# Design review: a nanobody against a Thermoproteus PaREP1 domain protein

## The starting design and how it sits

The target is a PaREP1 domain containing protein from Thermoproteus, and the sequence used may be a single domain of it.

Target: MAEELQEAAKSIVTGLRQAEELIRQGKKEEAKKLYRELKKQALEKRLYKGFAGLFRKVERLIRD

Starting nanobody: QVQLVESGGGLVQAGGSLRLSCAASGSGFLILAMGWYRQAPGKQRELVAAITIDGITNYADSVKGRFTISRGNAKNTVYLQMNSLSVEDTAVYYCAASRELSSSNVLPESDVNYWGQGTQVTVSS

Structure prediction before any mutation:
Amino acid sequence: MAEELQEAAKSIVTGLRQAEELIRQGKKEEAKKLYRELKKQALEKRLYKGFAGLFRKVERLIRD
Amino acid sequence: QVQLVESGGGLVQAGGSLRLSCAASGSGFLILAMGWYRQAPGKQRELVAAITIDGITNYADSVKGRFTISRGNAKNTVYLQMNSLSVEDTAVYYCAASRELSSSNVLPESDVNYWGQGTQVTVSS
């Protein structure tokens, strides 16, 4: 239970860093798909709050 | 709630080594970043080293190559290996932990939710 939540948190952080890299590579549509999946996952696990700043940064980059 | 328990400080000769430990205990928390700050007499508290839940590290320029932060096998435990110590490293070292990750720094002071009581490190010449 606690181990599962910790692994989910690691996955979300790693995924958000990957979404940023996709944007740097010009792969904005792939980043959008990854962002939506990560946000869904974070909300389902009640982990979004700890990563809100990172989510907002990626969202901003995607919108441009 | 969350208590940070530090150990490993003390007196050491210049050129020597020390290893600091910090364990976070308590219930109902997920720590996303941990690290060490230090404060020397008459100076502002400064970040020494930090590590995220996914293993990303950040070090102060003054300690790069000499200090290594690592995560322990037990979750919410970090170690600071301090090698090649000099009198300039004398300070109170504070364990720090955050339940949030910012987009810019691994563990900026504004993100720190929990502080340890501090452990004295004294480097003699």

Every structure and every effect on binding described here comes from a computational model's assessment of the interface, not from measurement. Residues are numbered sequentially along each chain, without an antibody numbering scheme.

The nanobody sits across two helical stretches of the target. On the first, binder L30 of CDR1 and framework K75 rest against target Q6. CDR2 follows the same helix: I53 lies against target Q6 and K10, D54 touches V13 and forms a salt bridge with R17, and I56 also leans on R17. On the second stretch, binder L32 covers target G50 and F51, and S103 of CDR3 meets K57. Binder L101 spans both, contacting target V13, F51 and L54 while its backbone hydrogen-bonds to that of G50.

Mutations are always in the binder, and each variant is built on the current lead and compared with it.

## The loops around target G50 to L54

S102N lengthens a CDR3 serine that only grazes target L54. The variant scores about level with the starting design and is not kept. N102 brushes target G53 and L54, and binder K75 leaves Q6. A polar side chain with so little contact probably contributes little either way.

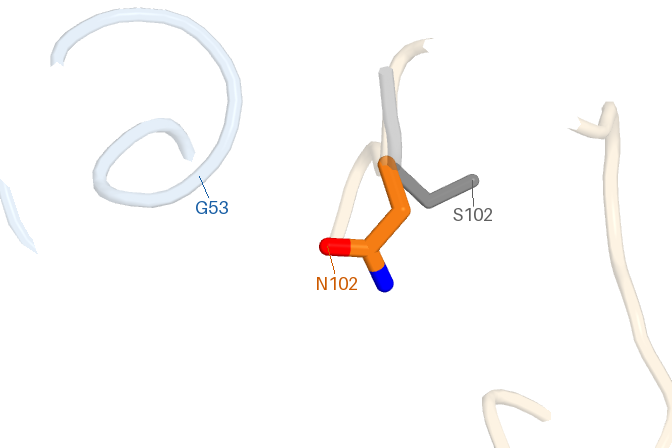
S102N beside target G53, with the old side chain in gray, the new one in orange and target residues in blue. These views use one predicted model apiece and draw its polar contacts as dashes; the text follows the consensus of the predictions, so the two can differ.

L32Y puts an aromatic ring in place of the leucine covering target G50 and F51. The predicted effect is negative, and the model cannot place the nanobody reliably. Glycine lets a partner come close to the helix backbone, so the space may suit leucine and be too tight for tyrosine.

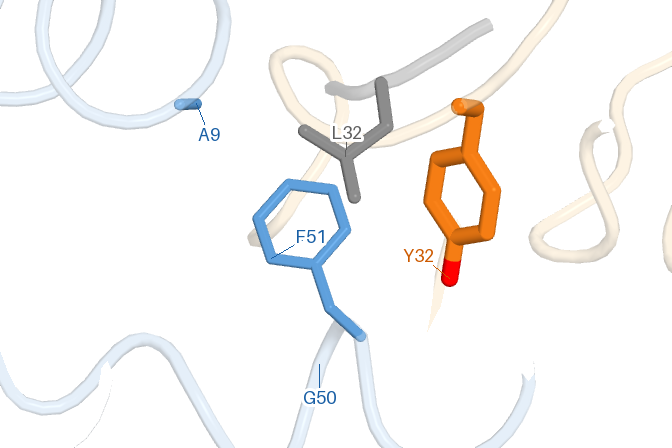
L32Y with target A9, G50 and F51.

L32Y+D54F pairs that tyrosine with a phenylalanine replacing the aspartate that contacts target V13 and R17. This variant scores below the current lead and has no dependable pose. Phenylalanine cannot form the salt bridge, but since L32Y is disfavored alone, the cost of D54F is unknown.

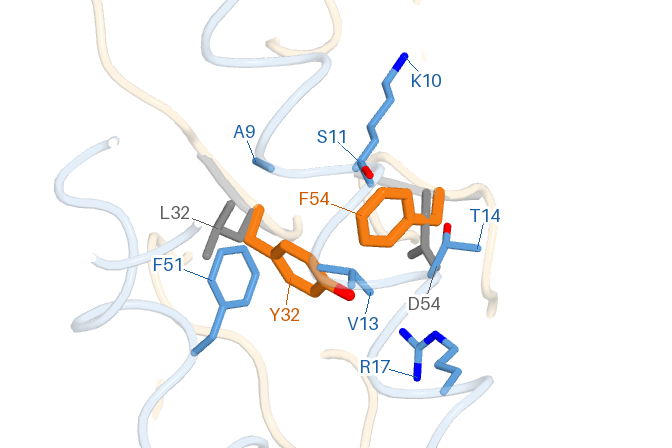
L32Y+D54F laid onto the earlier pose, with target residues including V13, T14, R17 and F51.

## The CDR3 periphery and the CDR2 contacts

S110G removes the side chain of a CDR3 serine that has no stable contact with the target. It is predicted to be harmless, without a gain, and is not carried forward. G110 also stays clear of the target, which likely explains the indifference.

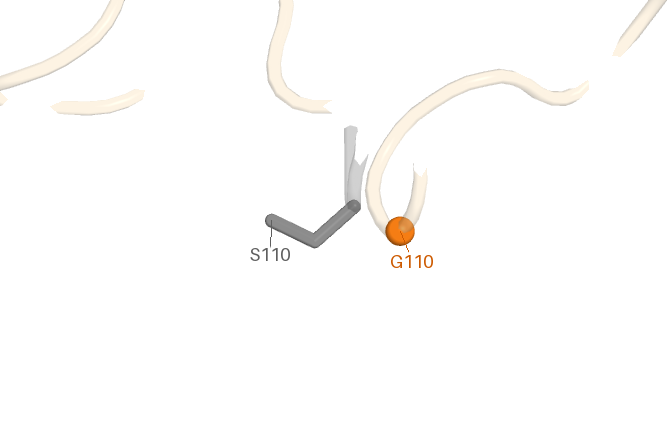
S110G, with no target residue near enough to draw.

I53H+S103L changes the isoleucine lying against target Q6 and K10 and the serine next to K57. The calculation disfavors the pair, and no clear binding geometry emerges. Histidine may be a poorer match than isoleucine for the hydrocarbon portions of Q6 and K10, or leucine may crowd K57.

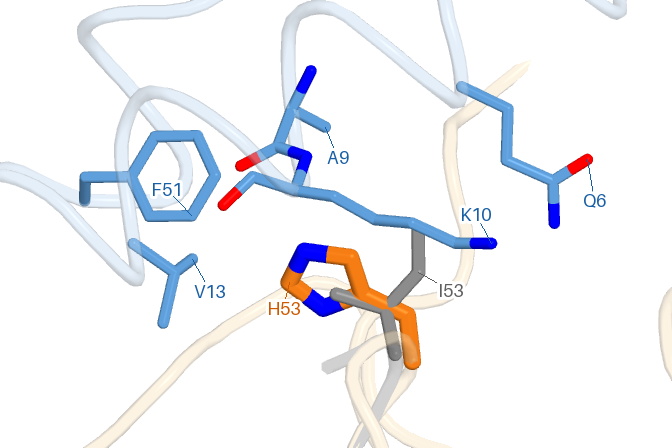
I53H laid onto the earlier pose, with target Q6, A9, K10, V13 and F51.

I53V+S103I alters the same contacts, shortening residue 53 by one carbon and placing a branched side chain by target K57. It underperforms in silico, with an uncertain pose. Lost packing at 53 and added bulk at 103 are both plausible causes that this variant cannot separate.

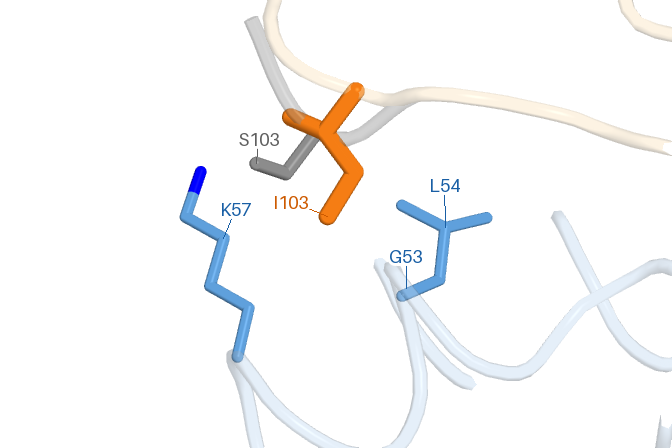
S103I with target G53, L54 and K57.

T52R replaces a CDR2 threonine in marginal contact with target R17. The mutation is predicted to be harmful, and the nanobody no longer settles into a trustworthy position. A long, positive side chain here could repel R17 or compete with it for binder D54.

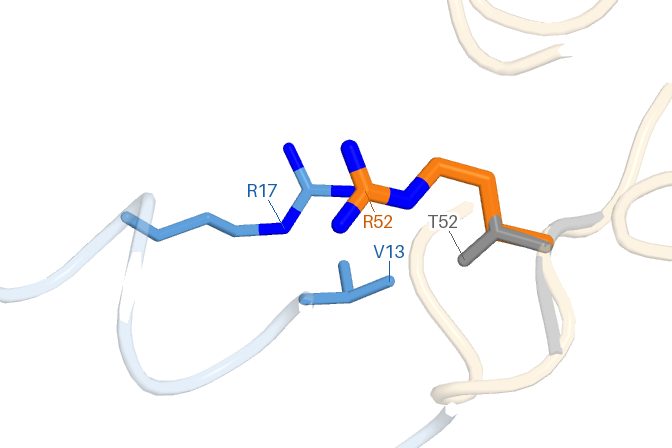
T52R laid onto the earlier pose, near target V13 and R17.

I53R+D54T exchanges the isoleucine on target Q6 and K10 together with the aspartate on V13 and R17. The variant scores below the current lead, and its contacts cannot be assigned with confidence. Charge offers a likely reason: CDR2 loses an acid and gains a base while facing the positive K10 and R17.

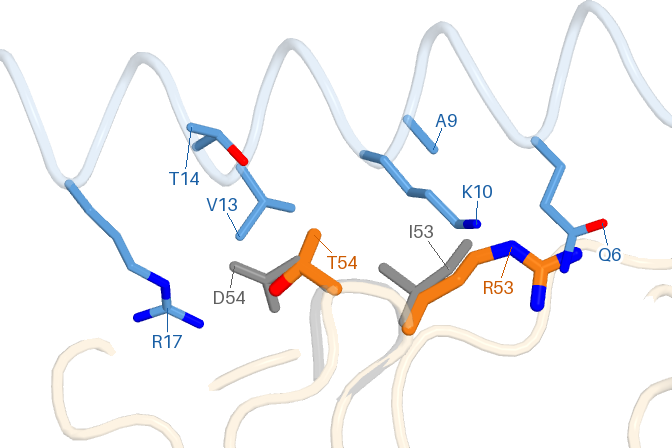
I53R+D54T laid onto the earlier pose, with target Q6, A9, K10, V13, T14 and R17.

D54I+L101I removes the salt bridge to target R17 and reshapes the leucine lying among V13, F51 and L54. The predicted effect is roughly neutral, and the starting design remains the current lead. The pose, however, is different: I54 now rests on target E30, K33 and L34, while I101 just reaches Q18. The tie therefore does not show that the original site tolerates these mutations.

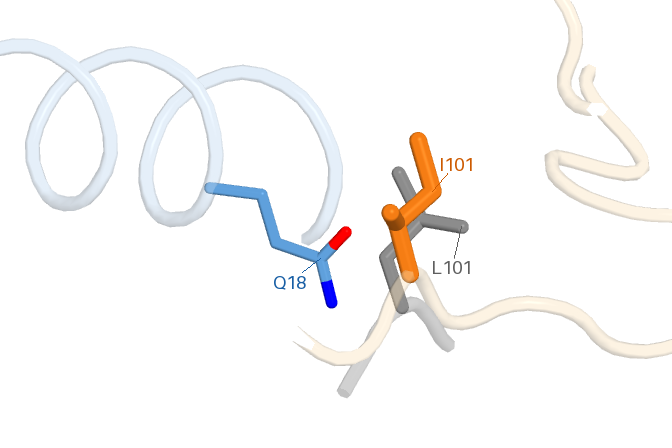
L101I near target Q18, with the old binder laid onto the new pose.

## Target R17 and the middle of CDR3

I56A+L107F trims the isoleucine leaning on target R17 and enlarges a CDR3 leucine that has no consistent target contact. The variant scores far above the starting design and becomes the current lead, with both mutations carried forward.

A56 only skims R17, and F107 makes no steady contact. Elsewhere, binder I53 trades target Q6 for A9, and D54 gains packing against K10 and a hydrogen bond to T14. Binder K75 leaves Q6, and L101 loses its packing against L54. The smaller residue at 56 may let CDR2 reseat on the helix, or F107 may influence the shape of CDR3. Neither is tested alone, so the credit belongs to the pair.

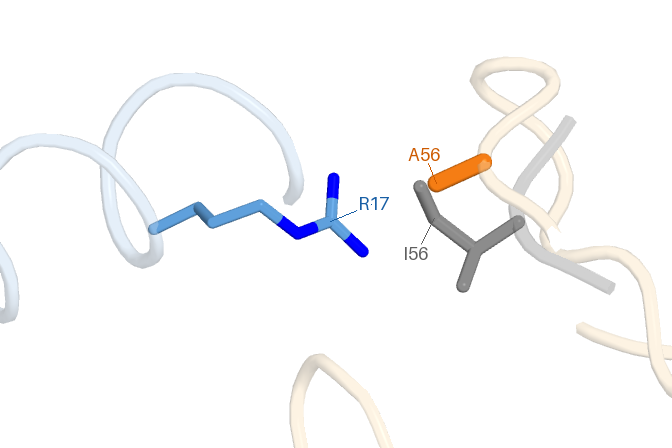
I56A beside target R17.

S104D changes a serine that, in the current lead, nestles against target R17 and L54, hydrogen-bonds to E20 and makes a backbone hydrogen bond to R17. The calculation strongly disfavors it. D104 has no lasting target contact, and CDR2 loses its new contacts from I53 to A9 and from D54 to K10 and T14. Binder L101 on V13, S103 on K57 and a hydrogen bond from N105 to R17 do not compensate. Although an acid near arginine looks attractive, repulsion from E20 and a snug space probably count for more.

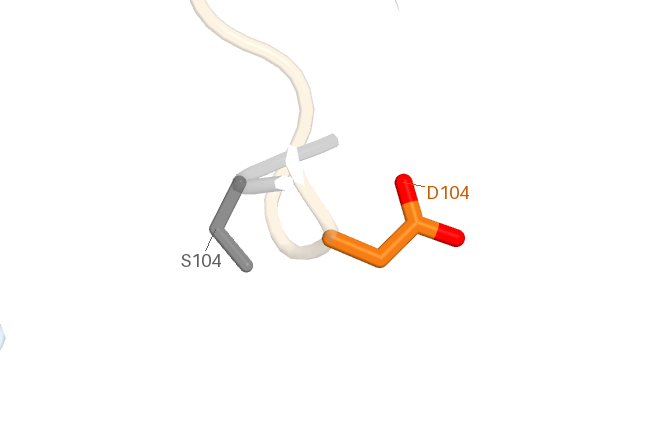
S104D with the old binder laid onto the new pose and no target residue close enough to show.

V106E puts an acid in place of a CDR3 valine with no regular target contact. The predicted effect is positive, and V106E joins I56A+L107F in the current lead. E106 has no steady partner on the target either, so contacts do not explain the gain. Glutamate might suit a solvent-facing position or complement the basic site from a distance.

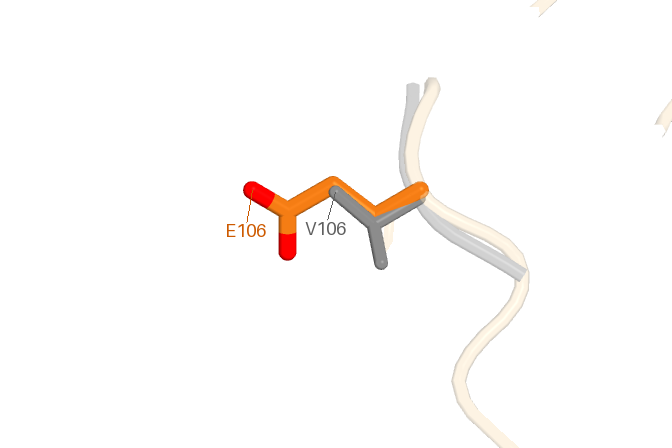
V106E, with no target residue within drawing range.

## Packing across the two helices

A56Y+L101F introduces aromatic rings at the alanine skimming target R17 and at the leucine whose backbone now hydrogen-bonds to those of G50 and L54. The variant scores far below the current lead. Y56 lies against R17 and F101 against L54, but the backbone bonds at 101 are gone. The rings may hold the loops away from the helices, though either mutation could be responsible.

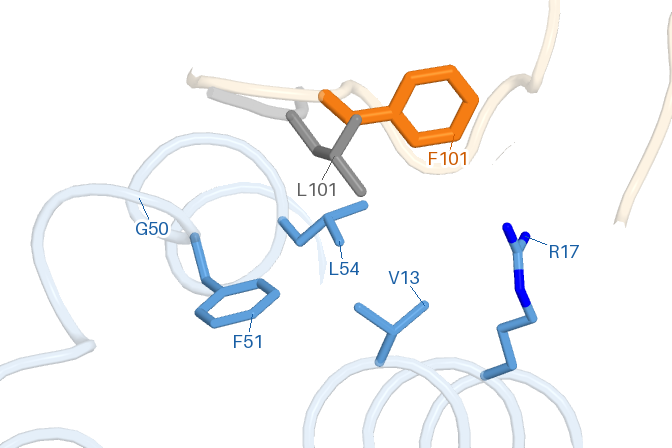
L101F among target V13, R17, G50, F51 and L54.

I53D places a carboxylate where isoleucine rests on target A9 and K10. It is predicted to be very harmful, leaving no reliable pose. This single mutation isolates position 53 and suggests that it needs nonpolar packing. The nearby lysine charge apparently cannot repay the cost of stripping water from an aspartate.

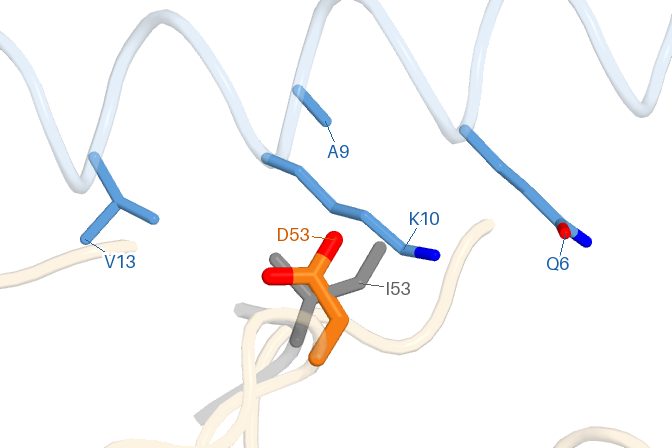
I53D laid onto the earlier pose, with target Q6, A9, K10 and V13.

I53L+A56M swaps that same isoleucine for its isomer and lengthens the alanine near target R17. The pair underperforms the current lead in silico. L53 touches target Q6, A9 and K10, and M56 leans on R17, so broader contact is not enough. The Q6 and R17 contacts recall the starting design, hinting that CDR2 sits less well with bulk at 56 or different branching at 53.

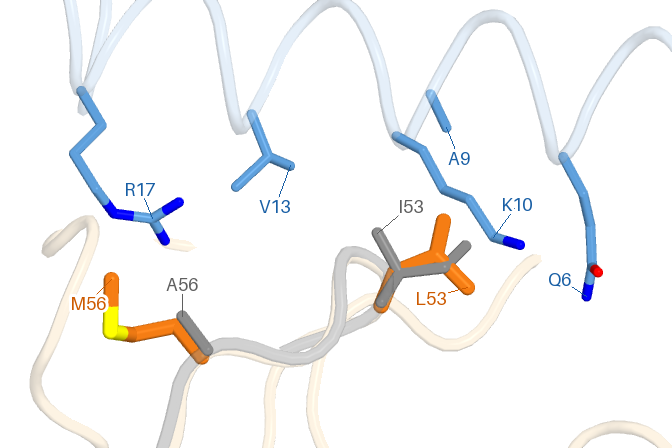
I53L+A56M with target Q6, A9, K10, V13 and R17.

## CDR3 along target K49 to K57

L101Y+S103M enlarges both the leucine that is backbone-bonded to target G50 and L54 and the serine lightly touching L54 and K57. The predicted effect is strongly negative, and the model finds no convincing placement. Larger side chains may keep CDR3 from approaching closely enough for its backbone to bond.

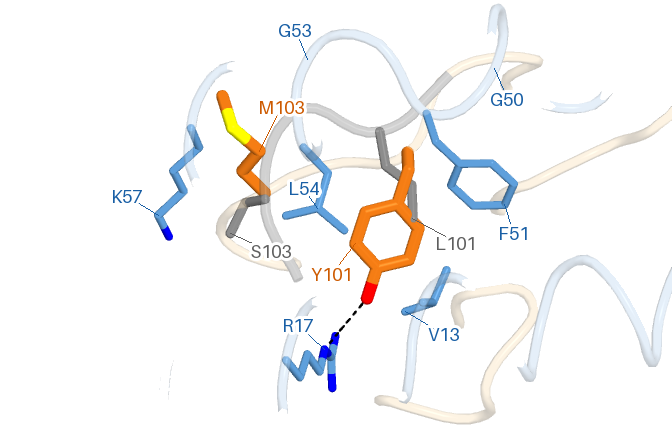
L101Y+S103M with target residues including V13, G50, F51, L54 and K57.

R99W replaces an arginine that sits near the like charge of target K49. The calculation has no real preference, so R99 stays in the current lead. W99 makes glancing contact with target G50, while binder E100 loses its packing there. Any relief from repulsion may be offset by that loss, or the repulsion may simply be weak.

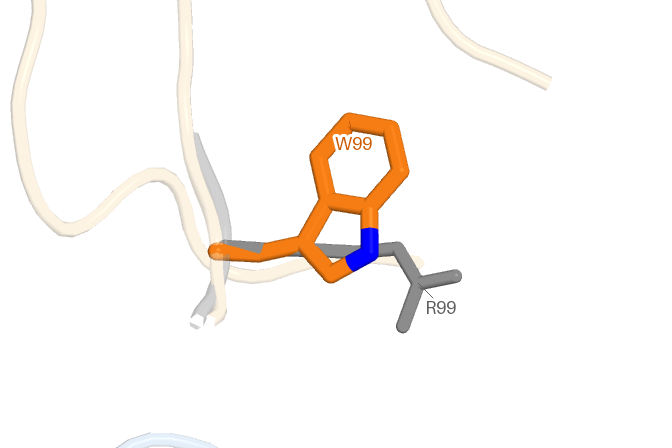
R99W, with no target residue close enough to be drawn.

L101G+S102N strips the side chain from the leucine bonded to target G50 and L54, and changes the serine that brushes G53, L54 and K57. It underperforms by a wide margin in silico, with no well-defined pose. S102N alone is neutral in the starting design, which makes L101G the likelier cause. Glycine retains the backbone groups but may be too flexible to hold them in place.

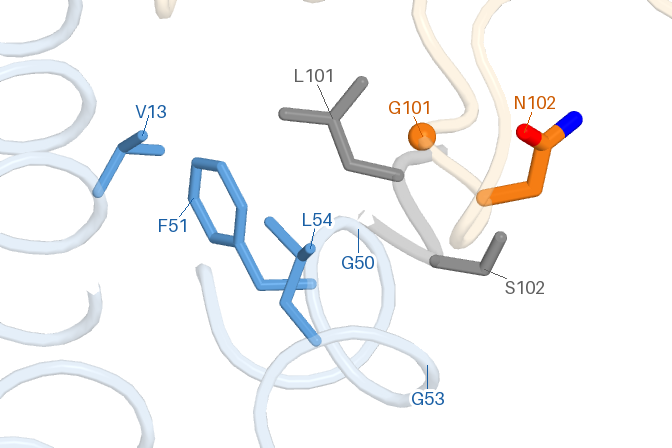
L101G+S102N with target V13, G50, F51, G53 and L54.

E100T+S103W shortens the glutamate resting on target G50 and adds a large ring at the serine near L54 and K57. The variant is heavily disfavored by the calculation. T100 only grazes G50, while W103 lies against K57. Binder L101 gains contact with F51 but loses its backbone bond to L54, and D54 comes off K10. The mutations seem to shift CDR3 enough to disturb CDR2 as well.

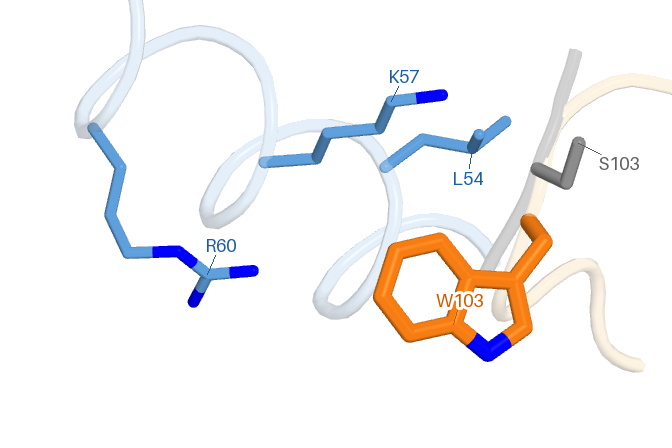
S103W with target L54, K57 and R60.

## The interface as a whole

The best design overall is I56A+L107F+V106E. It scores far above the starting design, and its interface is predicted with confidence.

Final nanobody: QVQLVESGGGLVQAGGSLRLSCAASGSGFLILAMGWYRQAPGKQRELVAAITIDGATNYADSVKGRFTISRGNAKNTVYLQMNSLSVEDTAVYYCAASRELSSSNEFPESDVNYWGQGTQVTVSS

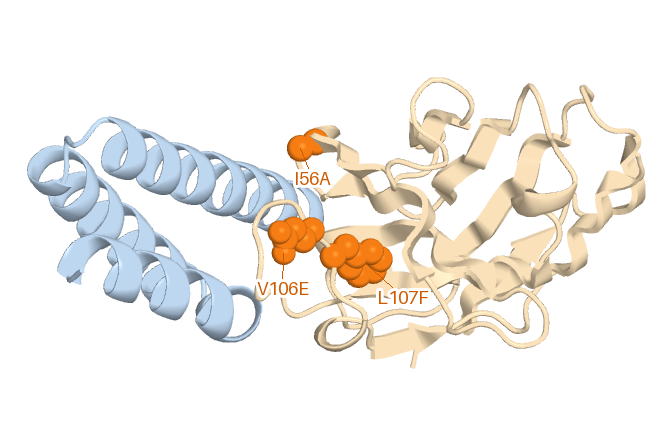
The final complex, with the target in pale blue, the binder in pale orange and side chains that differ from the start as orange spheres.

## What this target wants from a binder

On the first helix, the predictions favor a nonpolar residue followed by an acid in CDR2. Binder I53 packs against target A9 and K10, while D54 contacts K10 and V13, hydrogen-bonds to T14 and forms the salt bridge with R17. Alanine is the favored neighbor at 56, although all evidence there comes from paired mutations. In CDR1, binder L30 covers target Q6, and L32 covers G50 and F51 on the second helix.

In CDR3, the predictions favor a close backbone approach. Binder E100 rests on target G50, L101 bonds to the backbone of G50 and L54, and the small, polar S104 fits among R17, E20 and L54. Every variant that enlarges S103 is disfavored, though each carries another mutation. Positions without steady contact also deserve attention, since glutamate at 106 is predicted to help and phenylalanine at 107 belongs to the pair with the largest computed gain.

Single mutations argue against tyrosine at 32, arginine at 52 and aspartate at 53 or 104. Paired mutations add more tentative warnings against bulk at 56 or 103 and against aromatic rings or glycine at 101. Overall, the predictions favor side chains compact enough to let both loops keep their hydrogen bonds to the helices.